Interviewer: How does an antibody grip a surface where greasy side chains sit beside charges of both signs? That is the problem at this site on the SSB domain of Bordetella bronchiseptica single-stranded DNA-binding protein.

The target: VNKVILVGNLGRDPEVRYSPDGAAICNVSIATTSQWKDKASGERREETEWHRVVMYNRLAEIAGEYLKKGRSVYIEGRLKTRKWQDKDTGADRYSTEIVADQMQMLG

The starting Fv: VH: EVQLVQSGAEVKKPGASVKVSCKASGYTFKDHQMHWVRQAPGQGLEWIGGILVIFGATKYRQKFQGRVTMTADTSTSTVYMELSSLRSEDTAVYYCARTIGGTLKPKGVYAMDVWGQGTLVTVSS VL: DVQVTQSPSSLSASVGDRVTITCRSSQSLYASNKGYFLSWYLHKPGKAPQLLIYEVSKRASGVPDRFSGSGSGTDFTLTISSLQPEDFATYYCMQQSVSTATFGQGTKVEIK

Predicted complex (target, then binder):
Amino acid sequence: VNKVILVGNLGRDPEVRYSPDGAAICNVSIATTSQWKDKASGERREETEWHRVVMYNRLAEIAGEYLKKGRSVYIEGRLKTRKWQDKDTGADRYSTEIVADQMQMLG
Amino acid sequence: EVQLVQSGAEVKKPGASVKVSCKASGYTFKDHQMHWVRQAPGQGLEWIGGILVIFGATKYRQKFQGRVTMTADTSTSTVYMELSSLRSEDTAVYYCARTIGGTLKPKGVYAMDVWGQGTLVTVSS
Amino acid sequence: DVQVTQSPSSLSASVGDRVTITCRSSQSLYASNKGYFLSWYLHKPGKAPQLLIYEVSKRASGVPDRFSGSGSGTDFTLTISSLQPEDFATYYCMQQSVSTATFGQGTKVEIK
Repeated sequence: VNKVILVGNLGRDPEVRYSPDGAAICNVSIATTSQWKDKASGERREETEWHRVVMYNRLAEIAGEYLKKGRSVYIEGRLKTRKWQDKDTGADRYSTEIVADQMQMLG
Repeated sequence: EVQLVQSGAEVKKPGASVKVSCKASGYTFKDHQMHWVRQAPGQGLEWIGGILVIFGATKYRQKFQGRVTMTADTSTSTVYMELSSLRSEDTAVYYCARTIGGTLKPKGVYAMDVWGQGTLVTVSS
Repeated sequence: DVQVTQSPSSLSASVGDRVTITCRSSQSLYASNKGYFLSWYLHKPGKAPQLLIYEVSKRASGVPDRFSGSGSGTDFTLTISSLQPEDFATYYCMQQSVSTATFGQGTKVEIK
């Protein structure tokens, strides 16, 4: 099973572009924040994880028109890792994205 | 049979609010967009705004921003439009209309195929 | 911010005439590939508007084949090949995206 579920907030306004065949592609960064109490010190801690999310077609168009920086969303999708080469060094690089199957706009 | 049935005519005074309902039947309510369009006497059709029911997301024409609210109740398959701070120029027939294609369907279908019967809202002293 | 302008504002015609109505968009529908679409509606007093043409040229269900749509870029046309008595009405073009819609000002087709 390859399934990802996120509830988080957009870090910036969505970026929408179109492929040569007219399909919409929307990229967003979603922040999820974990909070806990440090057992040793008793201090409150938090950690923010950033997720690269891509949406396609109608979902992408809707995201581009209705989502803005800071908006809370639910994302359901799958992980996809792509390989690319660094233009300056020639080194292999890997990027993991979440391909969204569903999106819900939260309050 | 796909139908949109609107609430009855309203008479309001300036400064009041009106809430018009639009009950849908014969299709999967949340899958389609719902739009509101009005026609004042002697005028053309004017788009007010729309709601993507599946998302509860709304967009309004700028001139109505701040005075209009559109909501959907999926349990009753009903969309509501509330227009506040009414003026005499808001006297019009108000229509709801759904899109021909589903909100998440593949590209190509942004048109309003099914319309409600219209609701006359009269704003007078 | 799409603007839509119809021409003419009104026209007079006889049964059997060929009628042409034009619609101009402030933005090209094809060049931007932004998912903007054009449709045509018929509206008679006391009745709800009726969809005639969607996606520029596709007839809605039940619409007679005397109605046709065409166009590209910014310029679009509704043609009624042979006007019938029930066709005397006001016609609107509309440009719509996933989020917004804009109507033209309308064209009233009257009996001569």

Designer: Every structure and binding outcome here is a computed prediction, not a measurement. Numbering is sequential along each chain; binder residues are marked heavy or light, and unmarked ones are the target's.

Initially, heavy CDR-H2 covers I62, Y66, M103 and M105, heavy CDR-H3 meets the helix at R58, L59 and E61, and light CDR-L3 lies around E65. This design is our first reference.

Interviewer: How does the variant with heavy T103F and heavy G108E bind?

Designer: Far more weakly, the prediction says. Both original CDR-H3 residues skim R58, and the variant has no reliable pose. Added bulk may crowd the loop, but neither edit can be singled out.

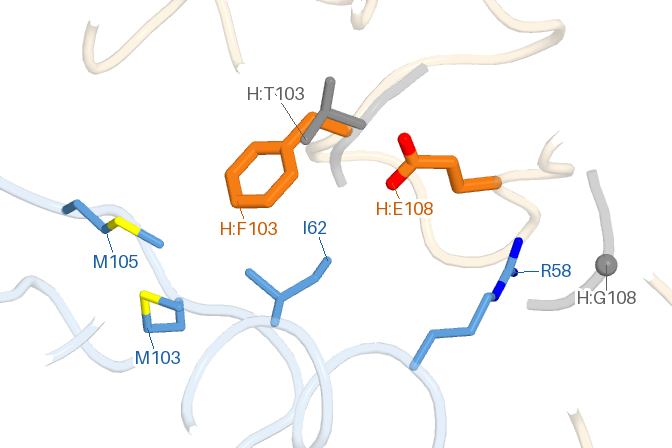
Heavy T103F and heavy G108E with R58, I62, M103 and M105; old side chains are gray, new ones orange and target residues blue. Each close-up shows one of several predicted models, with close polar atoms joined by dashes; a bond that most other predictions lack is treated as absent in the text.

Interviewer: Does light K34L gain or lose affinity?

Designer: It loses much of its predicted affinity. This CDR-L1 lysine only grazes Y18, which doesn't explain why the leucine variant cannot be placed confidently.

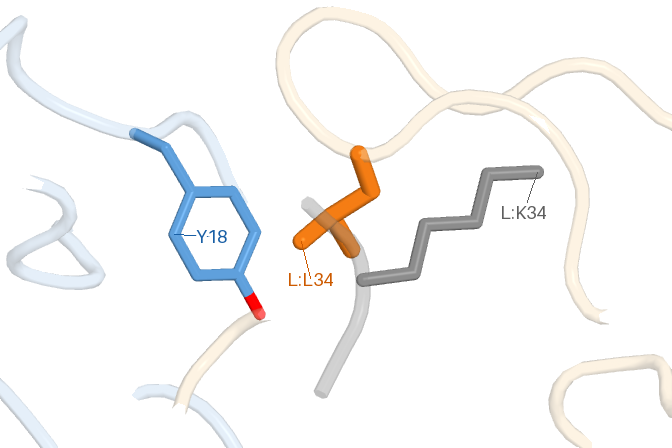
Light K34L with Y18.

Interviewer: Does heavy A57R change the association's stability?

Designer: The modelled association becomes far less stable. Alanine nestles against Y66 and M105, whereas arginine yields no dependable pose. A long, charged side chain probably suits that hydrophobic patch poorly.

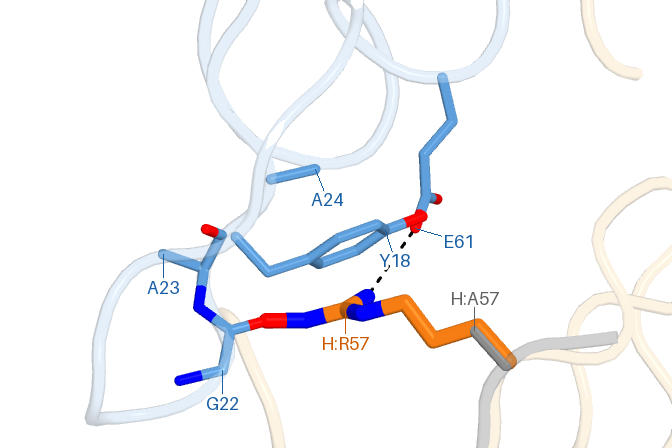
Heavy A57R with Y18, G22, A23, A24 and E61.

Interviewer: How does heavy K107Q bind?

Designer: About as the reference does, by prediction, so it isn't kept. Either residue in this CDR-H3 position merely brushes R58. New contacts from light K34 to G22 and light F37 to R58 bring no evident benefit.

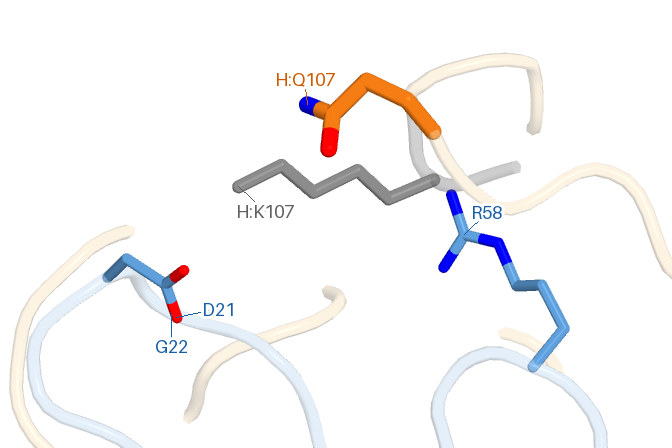
Heavy K107Q with D21, G22 and R58.

Interviewer: What happens to affinity with heavy L52I plus light G35R?

Designer: Predicted affinity rises, and this becomes the reference. Heavy I52 covers I62 and Y66 as leucine did. In CDR-L1, glycine hardly reached E61, while arginine rests against Y18, and neighbouring light K34 gains a salt bridge to E65. Those additions plausibly help, but the edits come together, so neither earns sole credit.

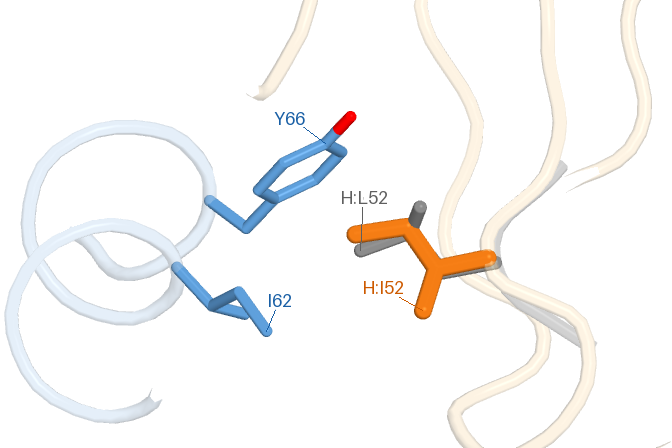
Heavy L52I with I62 and Y66.

Interviewer: Does heavy K105N alter the complex's stability?

Designer: The computed association becomes more stable, and the edit carries forward. Both residues scarcely touch R58, but heavy L104 now settles against L59, suggesting an indirect effect on CDR-H3's shape.

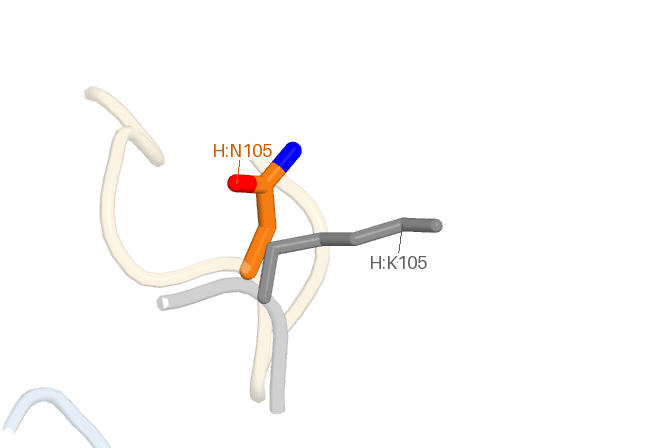
Heavy K105N, with no target residue close enough to draw.

Interviewer: How does heavy T58L compare in binding?

Designer: It is predicted to bind more weakly. This CDR-H2 position stays at the fringe of Y66, and heavy F55 adds contact with L59, so the contacts don't explain the decline.

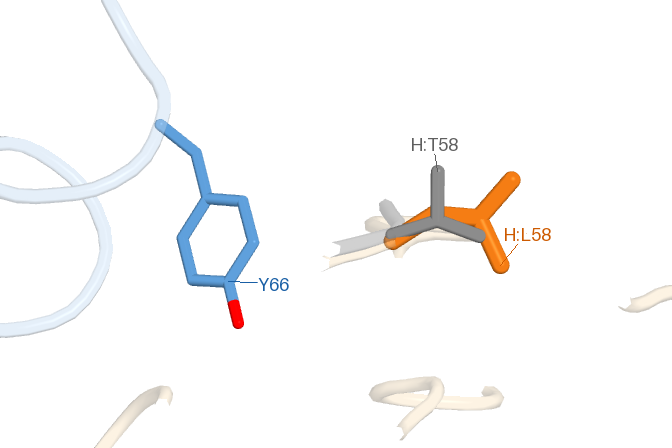
Heavy T58L with Y66.

Interviewer: Does light K34M gain or lose affinity?

Designer: Neither; expected affinity is conserved, and lysine stays. Methionine still leans on E65 without the salt bridge, and light V98 leaves I62. Heavy K59 now pairs with E65 and light R35 hydrogen-bonds to G22's backbone, perhaps compensating. The contrast with leucine could reflect side-chain shape or the changed reference.

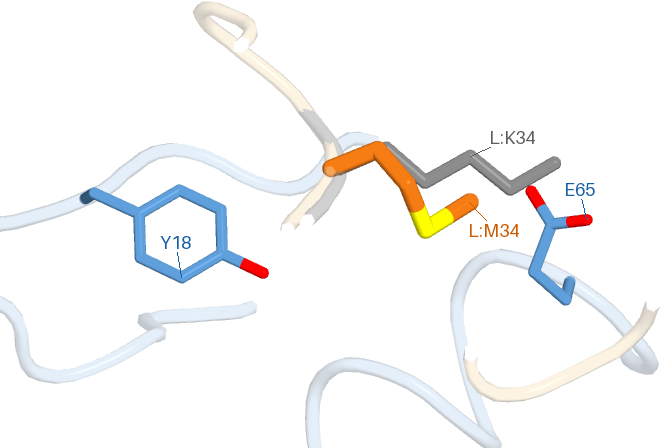
Light K34M with Y18 and E65.

Interviewer: Is the association more or less stable with heavy L104I?

Designer: Far less stable, as modelled. Leucine lies against L59; isoleucine gives that up and just skirts R58. New backbone hydrogen bonds from heavy G102 and heavy T103 to R58 don't make up for it. The loop, in its present form, may accommodate branching near the backbone poorly.

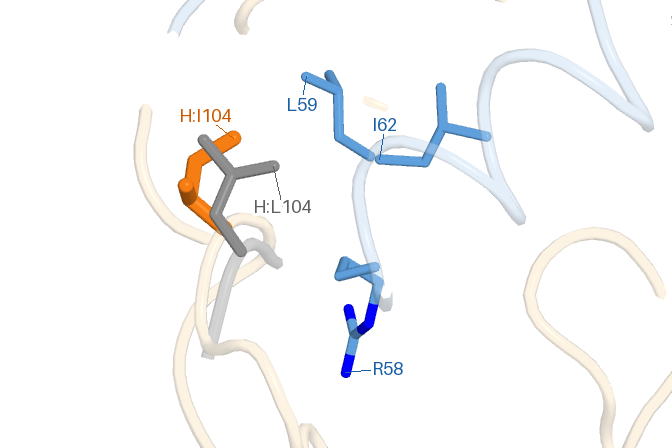
Heavy L104I with R58, L59 and I62.

Interviewer: How does light F37W bind?

Designer: More weakly, in the prediction. The larger CDR-L1 ring presses on R58, which phenylalanine hardly reached, and heavy P106's backbone bonds to R58 too. However, heavy L104 loses L59 and light R35 loses its packing against Y18, apparently a poor trade.

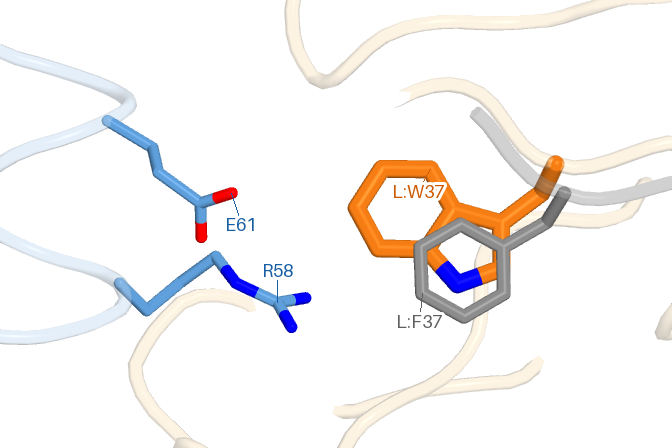
Light F37W with R58 and E61.

Interviewer: What does heavy P106K do to affinity?

Designer: It gains slightly in predicted affinity and becomes the reference. Proline rested on N57; lysine makes a backbone-to-backbone hydrogen bond with R58. Heavy L104 adds such bonds with R58 and L59, and heavy N105's backbone bonds to N57, although R58 loses a bond from heavy G108 and packing from heavy Y110. Replacing proline frees the backbone and restores an amide hydrogen, which may let CDR-H3 fit the helix better.

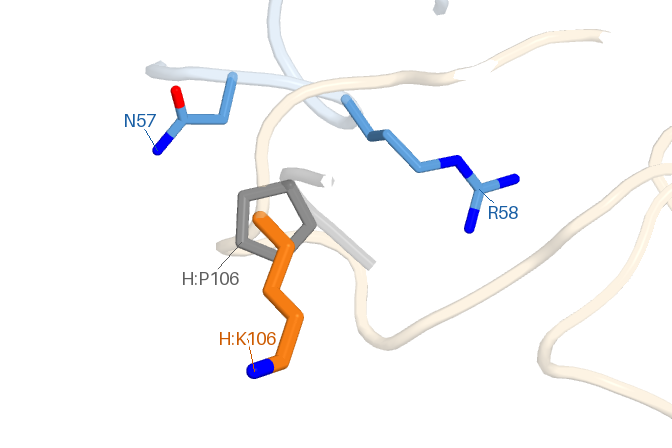
Heavy P106K with N57 and R58.

Interviewer: Do heavy K106T and light S32V change the association's stability?

Designer: No, computed stability is about the same, so neither is kept. Threonine retains the backbone bond with R58 and adds another hydrogen bond to it. Light V32, like serine, remains peripheral to V16, R17 and Y18. This fits the backbone mattering more than the side chain at heavy 106.

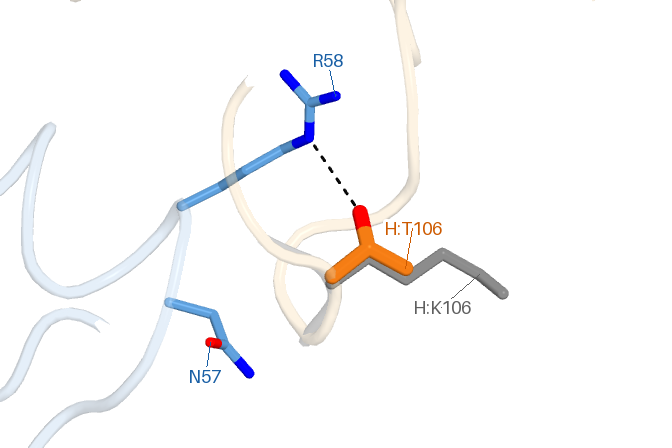
Heavy K106T with N57 and R58.

Interviewer: How does light S32E bind?

Designer: Much like the reference, by prediction, and serine stays. Glutamate also hardly reaches V16, R17 and Y18, so its charge seems to find no partner. Heavy I52 loses contact with I62 at no apparent cost.

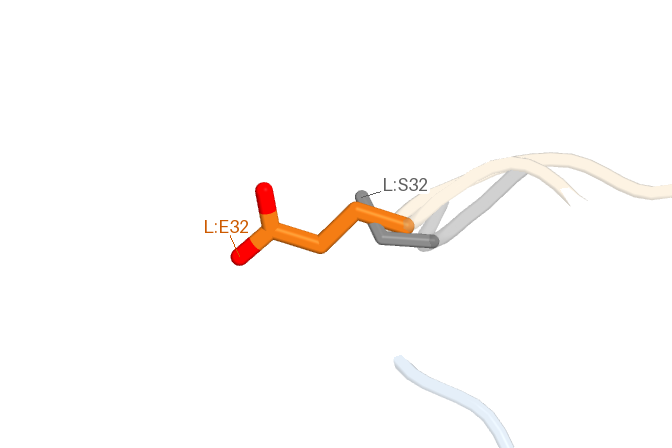
Light S32E, with no target residue close enough to draw.

Interviewer: Does heavy A57L with heavy K107P gain or lose affinity?

Designer: It loses predicted affinity. Leucine keeps alanine's contacts with Y66 and M105. In this reference, heavy K107 lies along D21, G22 and A23 and bonds to D21's backbone; proline forfeits all that. Heavy F55 also leaves M103 and M105, and heavy K59 loses its bond to E65's backbone. Either edit could be responsible.

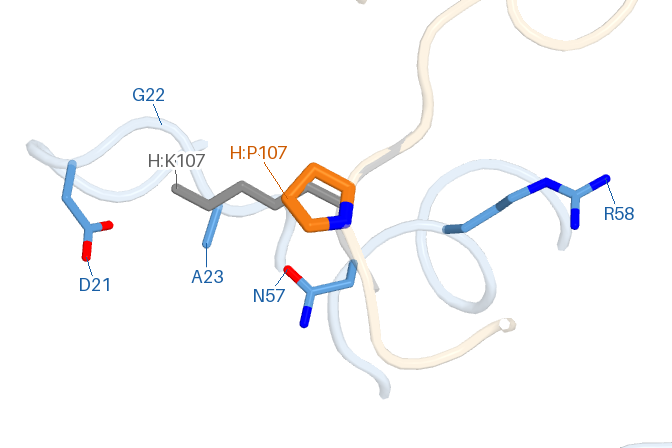
Heavy K107P with D21, G22, A23, N57 and R58.

Interviewer: How stable is the association with heavy K107L?

Designer: Far less stable in the model, with no trustworthy pose. Leucine's side chain cannot reproduce lysine's hydrogen bond to D21, which may matter. Glutamine was tolerated, but it is polar, and that earlier reference lacked this bond.

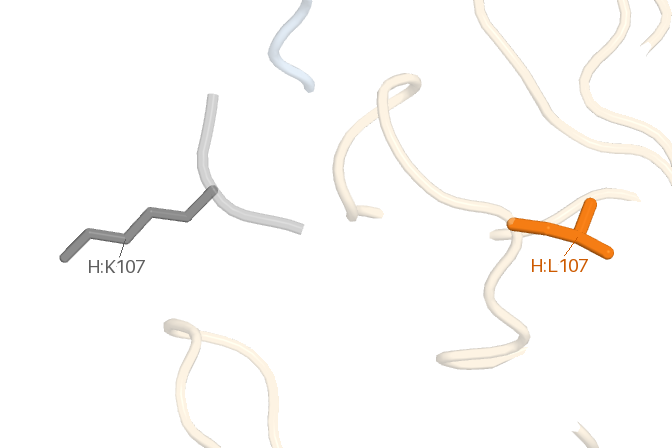
Heavy K107L, with no target residue close enough to draw.

Interviewer: How does heavy K59V bind?

Designer: It is expected to bind far more weakly. This CDR-H2 lysine holds E65 through a salt bridge and a hydrogen bond to its backbone, while lying against Y66. Valine lacks both the reach and the charge, and meets target L106 in a different pose. Lysine therefore looks like an anchor.

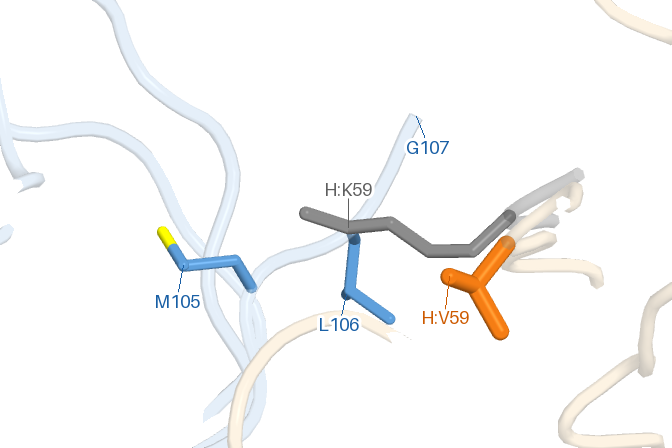
Heavy K59V with target M105, L106 and G107.

Interviewer: Does heavy F55V gain or lose affinity?

Designer: It loses a little computed affinity. The ring spans I62, M103, Q104 and M105. Valine still packs against the first two and reaches the others through backbone hydrogen bonds, which may partly offset its smaller hydrophobic surface.

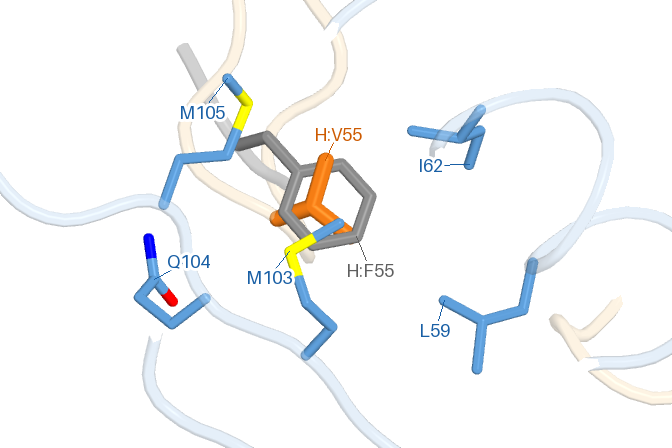
Heavy F55V with L59, I62, M103, Q104 and M105.

Interviewer: On the current reference, does heavy L104I change the association's stability?

Designer: No, predicted stability is about the same, and leucine stays. This time isoleucine preserves the packing against L59 and the backbone bonds with R58 and L59. Only heavy P106K separates the two backgrounds, so it appears to make the loop more tolerant.

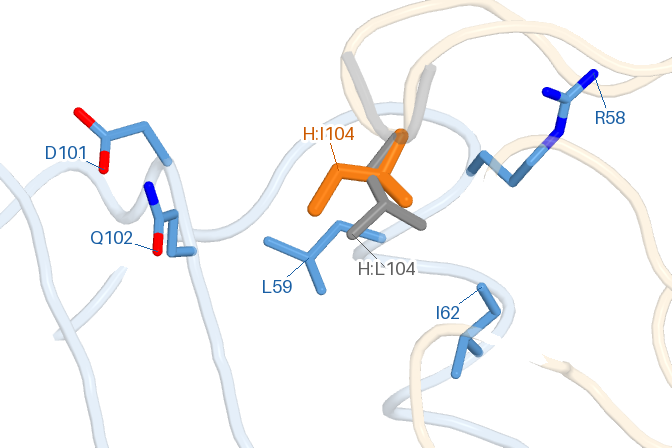
Heavy L104I with R58, L59, I62, D101 and Q102.

Interviewer: How does heavy A57L with heavy G108A bind?

Designer: About as the reference does, as modelled, so neither is kept. Heavy L57 retains Y66 and M105, and heavy A108 rests on R58, which glycine only grazed. Heavy F55 and heavy K59 lose the same contacts as in the earlier heavy A57L pairing. That points toward proline as the problem there, although heavy G108A could be compensating here.

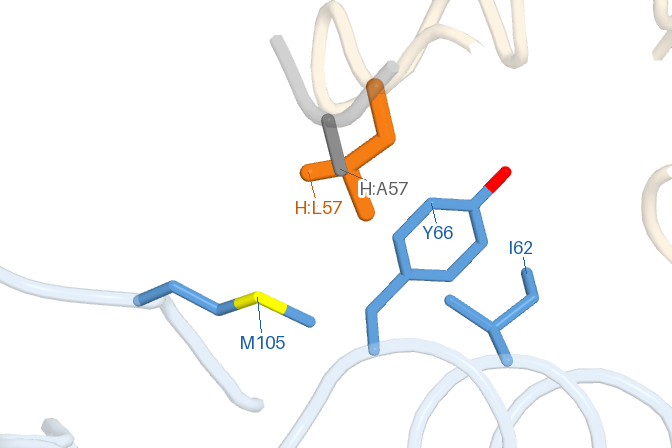
Heavy A57L with I62, Y66 and M105.

Interviewer: Which design is best overall?

Designer: The one carrying heavy L52I, heavy K105N, heavy P106K and light G35R. It has a confident modelled interface and is predicted to bind far better than the start.

Its sequence: VH: EVQLVQSGAEVKKPGASVKVSCKASGYTFKDHQMHWVRQAPGQGLEWIGGIIVIFGATKYRQKFQGRVTMTADTSTSTVYMELSSLRSEDTAVYYCARTIGGTLNKKGVYAMDVWGQGTLVTVSS VL: DVQVTQSPSSLSASVGDRVTITCRSSQSLYASNKRYFLSWYLHKPGKAPQLLIYEVSKRASGVPDRFSGSGSGTDFTLTISSLQPEDFATYYCMQQSVSTATFGQGTKVEIK

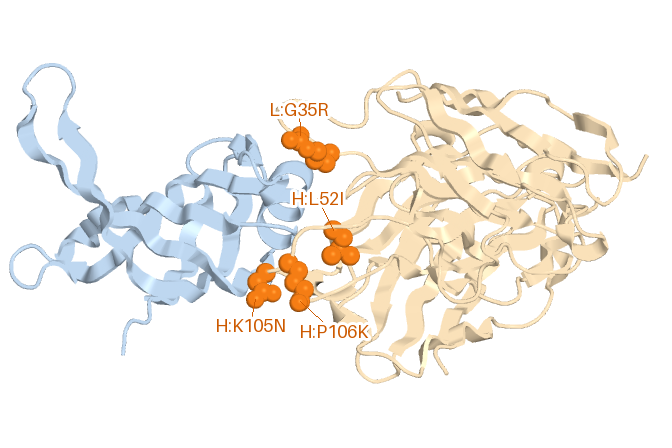
The final complex, with the target pale blue, the binder pale orange and side chains that differ from the start as orange spheres.

Interviewer: What does this target want from a binder?

Designer: The predictions favor hydrophobic cover over I62, Y66, M103 and M105: an aliphatic residue at heavy 52, preferably an aromatic one at heavy 55, and a nonpolar one at heavy 57. For the helix's acidic residues, they favor lysine at heavy 59 against E65, supported by light S99 and light K34, with heavy Y110 bonding to E61 and light V98 packed alongside.

In CDR-H3, they favor a backbone able to hydrogen-bond with N57, R58 and L59, leucine at heavy 104, asparagine at heavy 105, and lysine at heavy 107 reaching D21. Light R35 extends the interface to Y18, though its own contribution is not isolated.

They argue against arginine at heavy 57, valine at heavy 59, leucine at heavy 58 or heavy 107, and tryptophan at light 37. Leucine at light 34 and paired bulky edits at heavy 103 and heavy 108 also fare badly on the starting design. As heavy L104I shows, an edit's predicted cost can depend on the loop around it.